# Fitting a nanobody to a DUF3052 family protein

A tryptophan on a helix is the landmark of this site on the target, a DUF3052 family protein from Chloroflexota. Nearby lie a largely hydrophobic strand and loops bearing arginines. Every structure and binding effect described here comes from prediction, and none has been measured.

Target sequence: MDNPLAKKLLIRSGSRLLVRNAPPGYLEKLEPLPDGVQLLTTVEGTFDVVLLFVHNKAEVDALALESTLAARRGGVVWLIYPKKSQNAQTDINRDTGWEVLWDAGWVGIAIVAIDDAWAALRFRPASDVKRSPNSTLR

Starting nanobody: QVQLQESGGGLVQPGGSLRLSCAASGSISYNFLIGWYRQAPGKQREPVAISIGLNYTDYAEPVKGRFTISRDNAQNKVYLQMNSLKPEDTAVYYCWLEDLASGRDSWGQGTQVTVSS

Structure prediction before any mutation:
Amino acid sequence: MDNPLAKKLLIRSGSRLLVRNAPPGYLEKLEPLPDGVQLLTTVEGTFDVVLLFVHNKAEVDALALESTLAARRGGVVWLIYPKKSQNAQTDINRDTGWEVLWDAGWVGIAIVAIDDAWAALRFRPASDVKRSPNSTLR
Amino acid sequence: QVQLQESGGGLVQPGGSLRLSCAASGSISYNFLIGWYRQAPGKQREPVAISIGLNYTDYAEPVKGRFTISRDNAQNKVYLQMNSLKPEDTAVYYCWLEDLASGRDSWGQGTQVTVSS
């Protein structure tokens, strides 16, 4: 059976998957992955899906841009951060702490709870989300 | 749910300027899409300007070069600077926000802009 977490994170069969800065033991929680997924923890080429764990804004500032650049064009980028129940001292949440990504033209567009301790916020280039004033808006 | 209130509308002569403001009741971030729409009497509501994230903006053709959308997230404010106003800009202007993470949106009540001599 495929792990429900892989479906939530848009990890498809045959994907190249980067997982950076994961807490100890977390990689096992991703198993079983869809068939043919190649999981790496270091940047080698580009990836279909990138998971970057960050505990606080300092880690976002240090790691987030390099990690987004590791995704192929149109790839999936998740910034995974602790829920307040897990880390009351964190200075990030879904709306706070992402300045380095915002400055680089990225926006948070979806959030999923991946477990009791962690939430995942998907980032995409703003140009991929754009809504033209000359087209129908929702 | 964020509530929005526009202000800054009024009567202005052709060629004049107005700055519309939109106050949001809760915190906004760059993960919110912001936009302005307008509706002239007897016409359909139409989009005027949008801003997505820090760096992406787009404008309806009739207002390009004359209108500028902006925001101040620290003050929970969204703005539309309208320069070189023309009578055809006469409309009720509406502020709109979408929380991109949740897909939820909110509309303001509208503010009247009238351009006439």

Numbering runs sequentially along each chain, without an antibody scheme. Each mutant of the binder is compared with the baseline, the best design up to that point.

## CDR2, CDR1 and the target's Arg131 loop

Problem: The binder's Ile52, in CDR2, rests against the target's Ala126 and Val129. What does tryptophan in place of Ile52 do?

Solution: The mutant is expected to be a much weaker binder, and the baseline stands. The complex cannot be modelled reliably, so the new contacts are unknown. The indole may be too large for this spot.

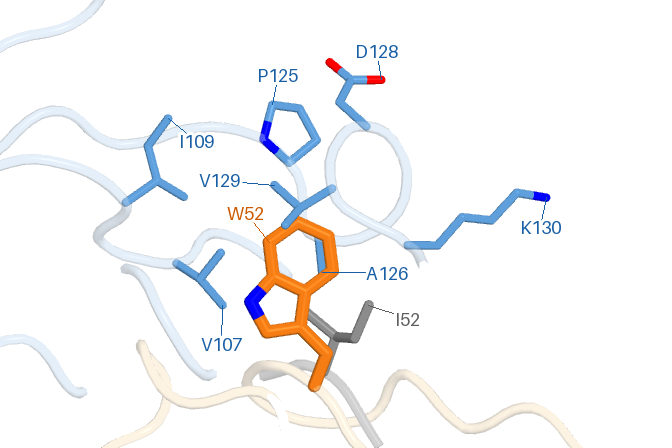
Tryptophan in place of Ile52 is laid onto the earlier pose near target Ala126 and Val129, with the old side chain gray, the new one orange and target residues blue. Each close-up shows one of several predicted models, with close polar atoms joined by dashes; a bond that most other predictions lack is treated as absent in the text.

Problem: In CDR1, Tyr30 touches target Trp102 and Leu33 touches target Arg131, which also forms a salt bridge with Glu98 of CDR3. What follows from tryptophan in place of Tyr30, glutamine in place of Leu33 and arginine in place of Glu98?

Solution: This mutant is expected to be a stronger binder and becomes the baseline. Trp30 stays against target Trp102, Gln33 adds a hydrogen bond to the backbone of target Arg131, and Arg98 trades the salt bridge for contact with target Pro133.

The binder's Trp96 takes over from its Pro47 and Ile50 against that proline. Binder Leu100 reaches target Val107 and Ile109, while binder Leu54 leaves target Trp102. The new hydrogen bond and repacking may both help, but no single substitution can be credited.

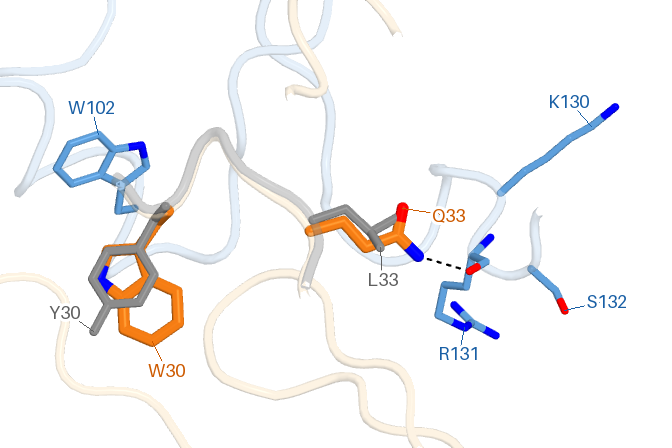
Glutamine in place of Leu33 and tryptophan in place of Tyr30 appear with target Trp102 and Arg131.

## The target's strand and Arg94 loop

Problem: Ala101 in CDR3 meets the target's Arg94, Ala110 and Ile111. How does isoleucine in place of Ala101 fare?

Solution: A much stronger binder is expected, and Ile101 is carried forward. It keeps alanine's partners and also reaches target Gly108, Ile109 and Leu121. The larger branched side chain probably covers hydrophobic strand surface that a methyl group leaves open.

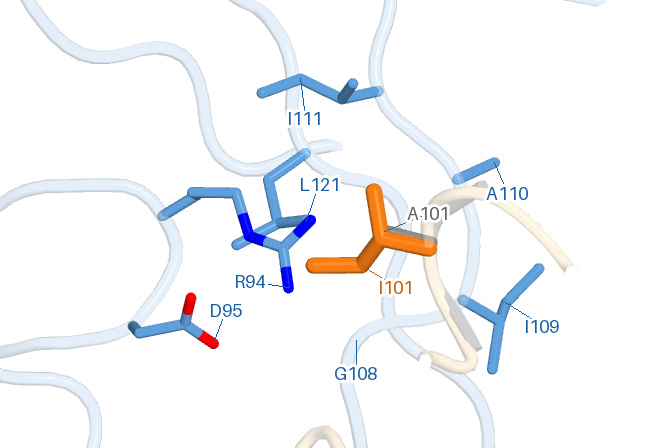
Isoleucine in place of Ala101 is shown with target Arg94, Ile109, Ile111 and Leu121.

Problem: Asn31 in CDR1 hydrogen-bonds to target Trp102 and to the backbone of target Arg94 and Gly108. What is the effect of tryptophan in place of Asn31?

Solution: The result is expected to be a much weaker binder and is discarded. No dependable model of the complex emerges. A bulky ring probably cannot fit where the small amide does, or reproduce its hydrogen bonds.

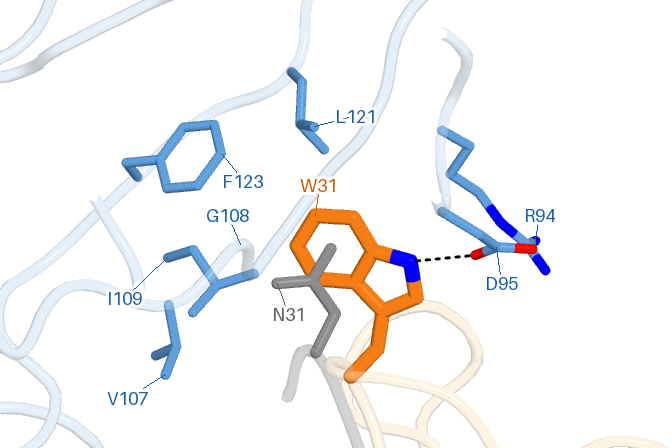
Tryptophan in place of Asn31 is drawn with target Arg94, Asp95 and Gly108.

Problem: Ser29 in CDR1 hydrogen-bonds to target Asp95 and lies against target Trp102. What happens with leucine in place of Ser29?

Solution: The mutant is expected to be a far weaker binder, so serine stays. Leucine touches only target Asp95, without the hydrogen bond. Binder Asn31 also loses its bonds to target Trp102 and the Arg94 backbone, which suggests that serine helps position this part of CDR1.

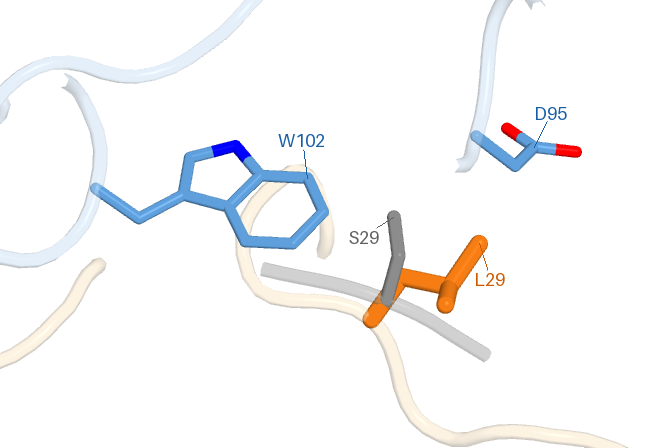
Leucine in place of Ser29 appears with target Asp95 and Trp102.

## The flanks of the interface

Problem: Binder Gln33 hydrogen-bonds to the backbone of target Arg131. In CDR2, Ile50 touches target Leu137, and Ile52 touches target Ala126 and Val129. What comes of glutamate in place of Gln33, with threonine in place of both Ile50 and Ile52?

Solution: Predicted binding is about the same, and the baseline is kept. Glu33 and Thr50 each hydrogen-bond to the backbone of target Arg131, while Thr52 keeps isoleucine's partners and adds target Lys130. Polar gains may offset lost hydrophobic contact.

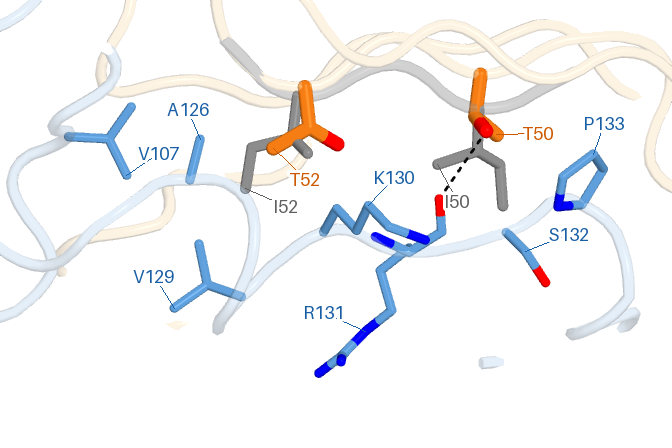
Threonines in place of Ile50 and Ile52 are shown with target Ala126, Val129, Lys130 and Arg131.

Problem: Asp99 in CDR3 forms a salt bridge with target Arg94. What does valine in place of Asp99 do?

Solution: It is expected to give a much weaker binder, and aspartate remains. Valine finds no lasting partner. Binder Ser29 also loses its hydrogen bond to target Asp95, and binder Ile101 leaves target Gly108. The charge pair probably steadies these neighbouring contacts.

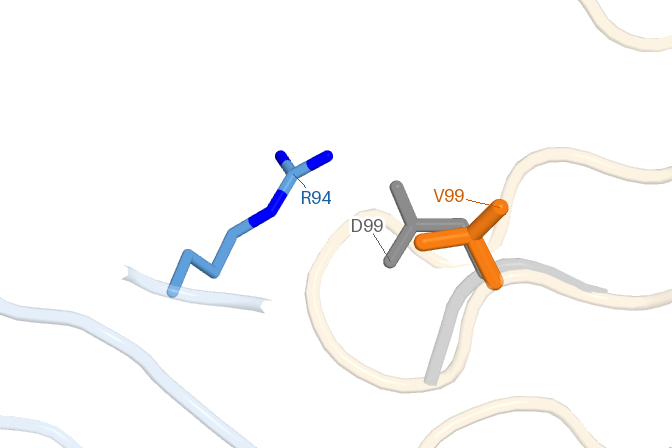
Valine in place of Asp99 is drawn with target Arg94.

Problem: Tyr56 in CDR2 lies against the target's helical Ala126 and Ser127. How does isoleucine in place of Tyr56 compare?

Solution: This mutant is expected to be a stronger binder, and Ile56 joins the baseline. It touches the same residues, so the contacts do not explain the gain. A compact aliphatic group may simply fit the helix better.

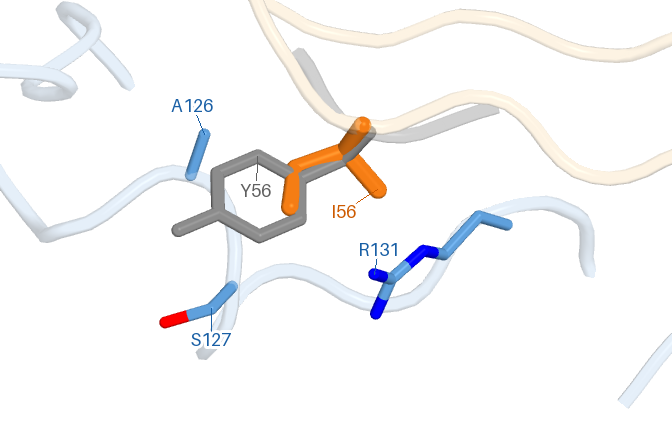
Isoleucine in place of Tyr56 appears with target Ala126, Ser127 and Arg131.

Problem: Leu54 in CDR2 contacts target Asp103. In CDR3, Arg98 now only grazes target Arg131, Ser132 and Pro133, and Ser102 brushes target Arg94. What follows from tyrosine in place of both Leu54 and Arg98, with aspartate in place of Ser102?

Solution: A weaker binder is expected, so none is kept. Tyr54 still meets target Asp103, Tyr98 has no stable contact, and Asp102 forms a salt bridge with target Arg94. Binder Ile52 also reaches target Arg131. The contacts leave the cause unclear, and an added salt bridge evidently does not guarantee a gain.

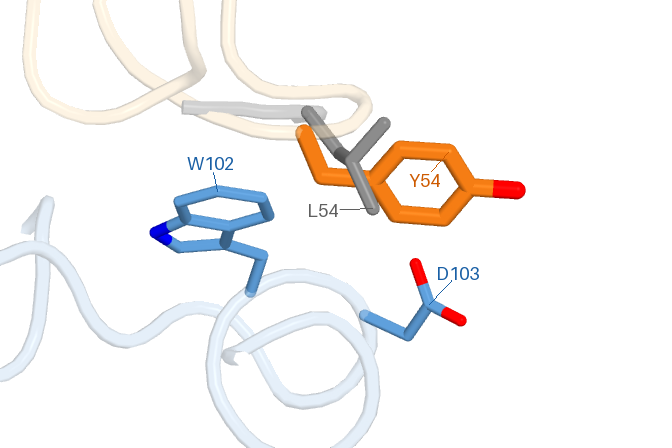
Tyrosine in place of Leu54 is shown with target Trp102 and Asp103.

## Beside the target's arginines

Problem: Phe32 in CDR1 makes only glancing contact with target Arg94 and Asp95. What happens with alanine in place of Phe32?

Solution: The mutant is expected to be a much weaker binder and is dropped. Alanine has no persistent contact, and binder Ser29 leaves target Trp102. The binder's Gln33 gains a hydrogen bond to the backbone of target Lys130, and its Ile52 and Asp58 settle against target Arg131. Such scattered shifts suggest that the ring supports the binder's own loop shape.

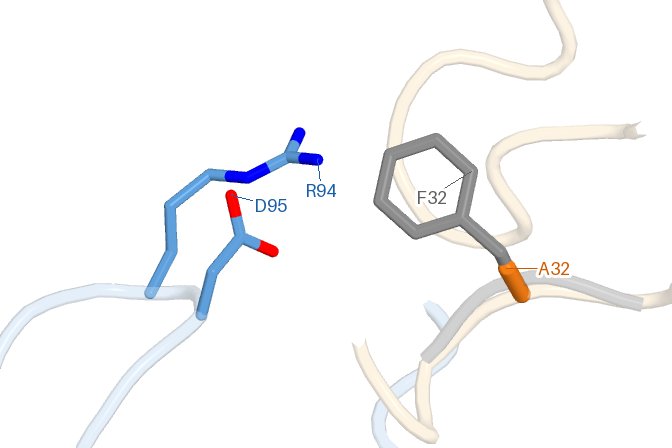
Alanine in place of Phe32 is drawn with target Arg94 and Asp95.

Problem: At the same position, skirting target Arg94 and Asp95, what does tyrosine in place of Phe32 do?

Solution: A comparable binder is expected, and phenylalanine stays. Tyrosine touches those residues just as lightly, consistent with a structural role that either ring can fill.

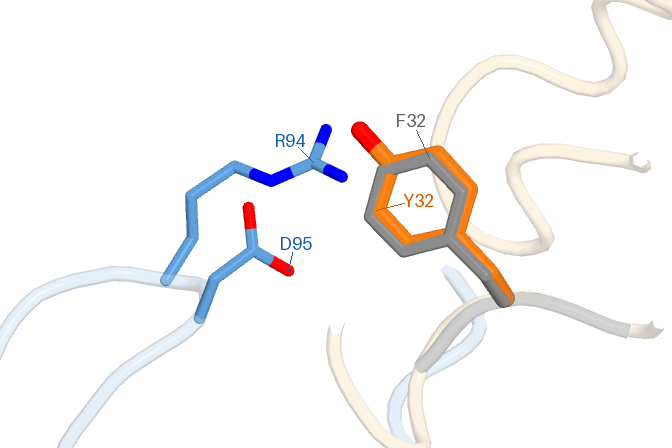
Tyrosine in place of Phe32 appears with target Arg94 and Asp95.

Problem: Asp58 in CDR2 forms a salt bridge with target Arg131 and touches target Leu137 and Arg138. How does glutamate in place of Asp58 fare?

Solution: Expected binding hardly changes, so aspartate is retained. Glutamate keeps the bridge and leans on target Arg131, as binder Ile52 now does, but leaves target Leu137 and Arg138. The charge may matter more than side-chain length.

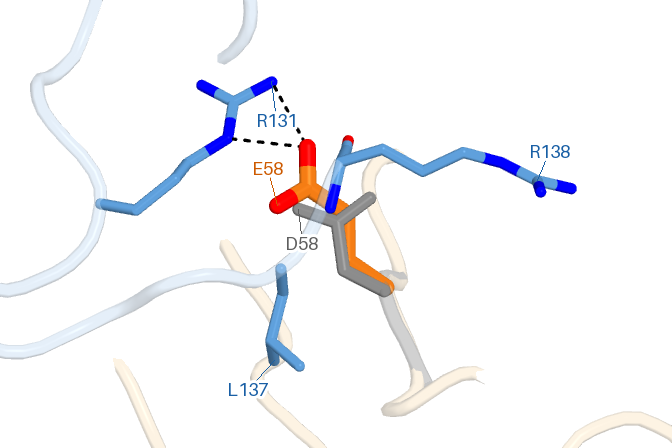
Glutamate in place of Asp58 is shown with target Arg131, Leu137 and Arg138.

## The target's valines and Trp102

Problem: Binder Ile52 still sits against target Ala126 and Val129. What is the effect of phenylalanine in place of Ile52?

Solution: This is expected to be a weaker binder, and isoleucine stays. The ring gives up those partners for target Lys130. With tryptophan faring badly and threonine tolerated in a combined mutant, size seems to be the constraint.

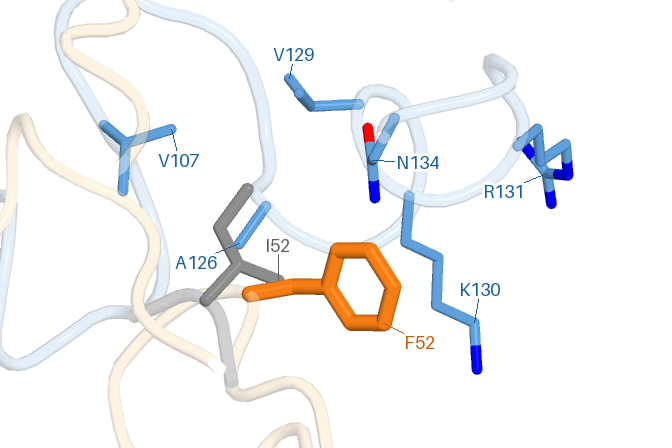
Phenylalanine in place of Ile52 is drawn with target Ala126, Val129 and Lys130.

Problem: Leu100 in CDR3 covers Val107 and Ile109 on the target's strand. What comes of alanine in place of Leu100?

Solution: A weaker binder is expected, leaving the baseline unchanged. Alanine only skims target Gly108 and Ile109, and binder Ile52 exchanges target Val129 for Arg131. A methyl group is probably too short to bury this hydrophobic patch.

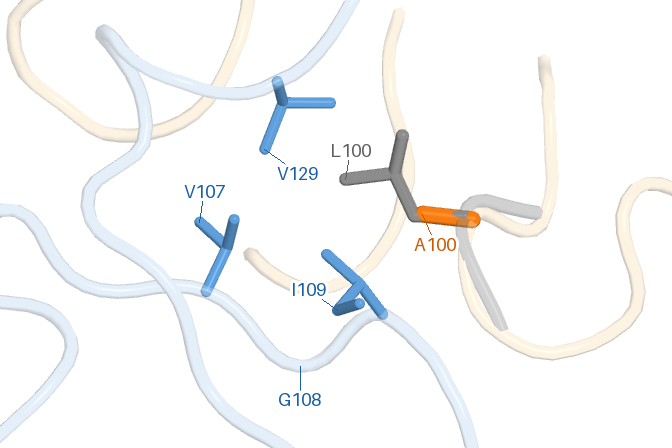
Alanine in place of Leu100 appears with target Val107, Gly108, Ile109 and Val129.

Problem: Binder Ser29 offers its hydroxyl to target Asp95 and touches target Trp102. What happens with isoleucine in place of Ser29?

Solution: The mutant is expected to be a weaker binder and is set aside. Isoleucine touches the same residues but cannot make serine's hydrogen bond, and binder Asn31 loses its bond to the backbone of target Arg94. Leucine shares these losses, which points to a preference for a small polar residue.

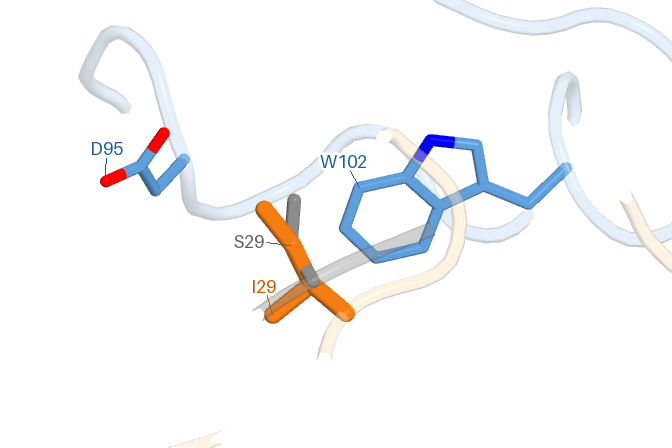
Isoleucine in place of Ser29 is shown with target Asp95 and Trp102.

Problem: Binder Leu54 rests on Asp103 in the target's helix. How does phenylalanine in place of Leu54 compare?

Solution: The two are expected to bind about equally well, so leucine remains. The ring merely brushes target Trp102, suggesting that the contact with target Asp103 contributes little.

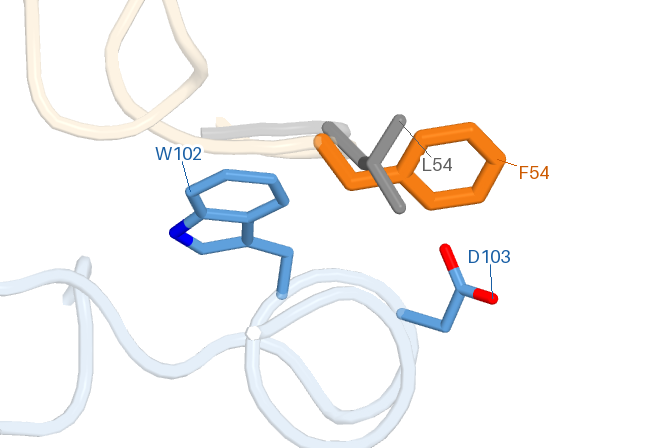
Phenylalanine in place of Leu54 is drawn with target Trp102 and Asp103.

## The whole interface

The best design carries Trp30, Gln33, Ile56, Arg98 and Ile101. It is expected to be a much stronger binder than the starting nanobody, and its interface is predicted with confidence.

Final nanobody: QVQLQESGGGLVQPGGSLRLSCAASGSISWNFQIGWYRQAPGKQREPVAISIGLNITDYAEPVKGRFTISRDNAQNKVYLQMNSLKPEDTAVYYCWLRDLISGRDSWGQGTQVTVSS

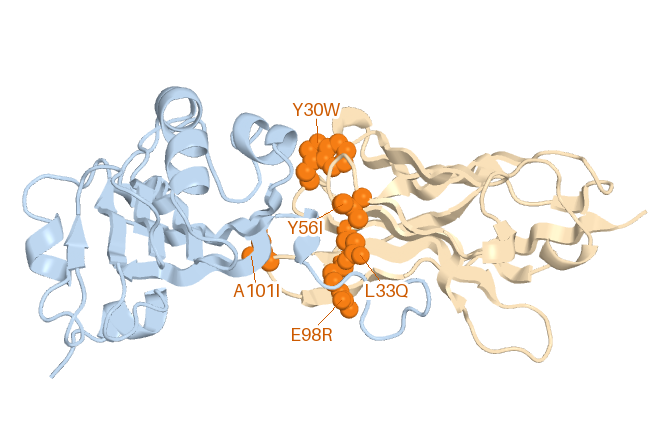
The final complex shows the target in pale blue, the binder in pale orange and side chains that differ from the start as orange spheres.

The predictions favor sizeable aliphatic side chains, the binder's Leu100 and Ile101, on the target's hydrophobic strand. Around target Asp95 and Trp102 they favor small hydrogen-bonding residues, Ser29 and Asn31 of CDR1, with an aromatic ring at binder position 32. Acids suit the target's arginines: binder Asp99 pairs with Arg94, and either aspartate or glutamate at binder position 58 pairs with Arg131.

Near target Ala126, compact side chains such as isoleucine are favored at binder positions 52 and 56. The binder's Trp30, Gln33 and Arg98 are supported only as a group, and its position 54 accepts leucine or phenylalanine. The predictions argue against large rings at binder positions 31 and 52, branched hydrophobic residues at 29 and 99, and trimming 32 or 100 to alanine.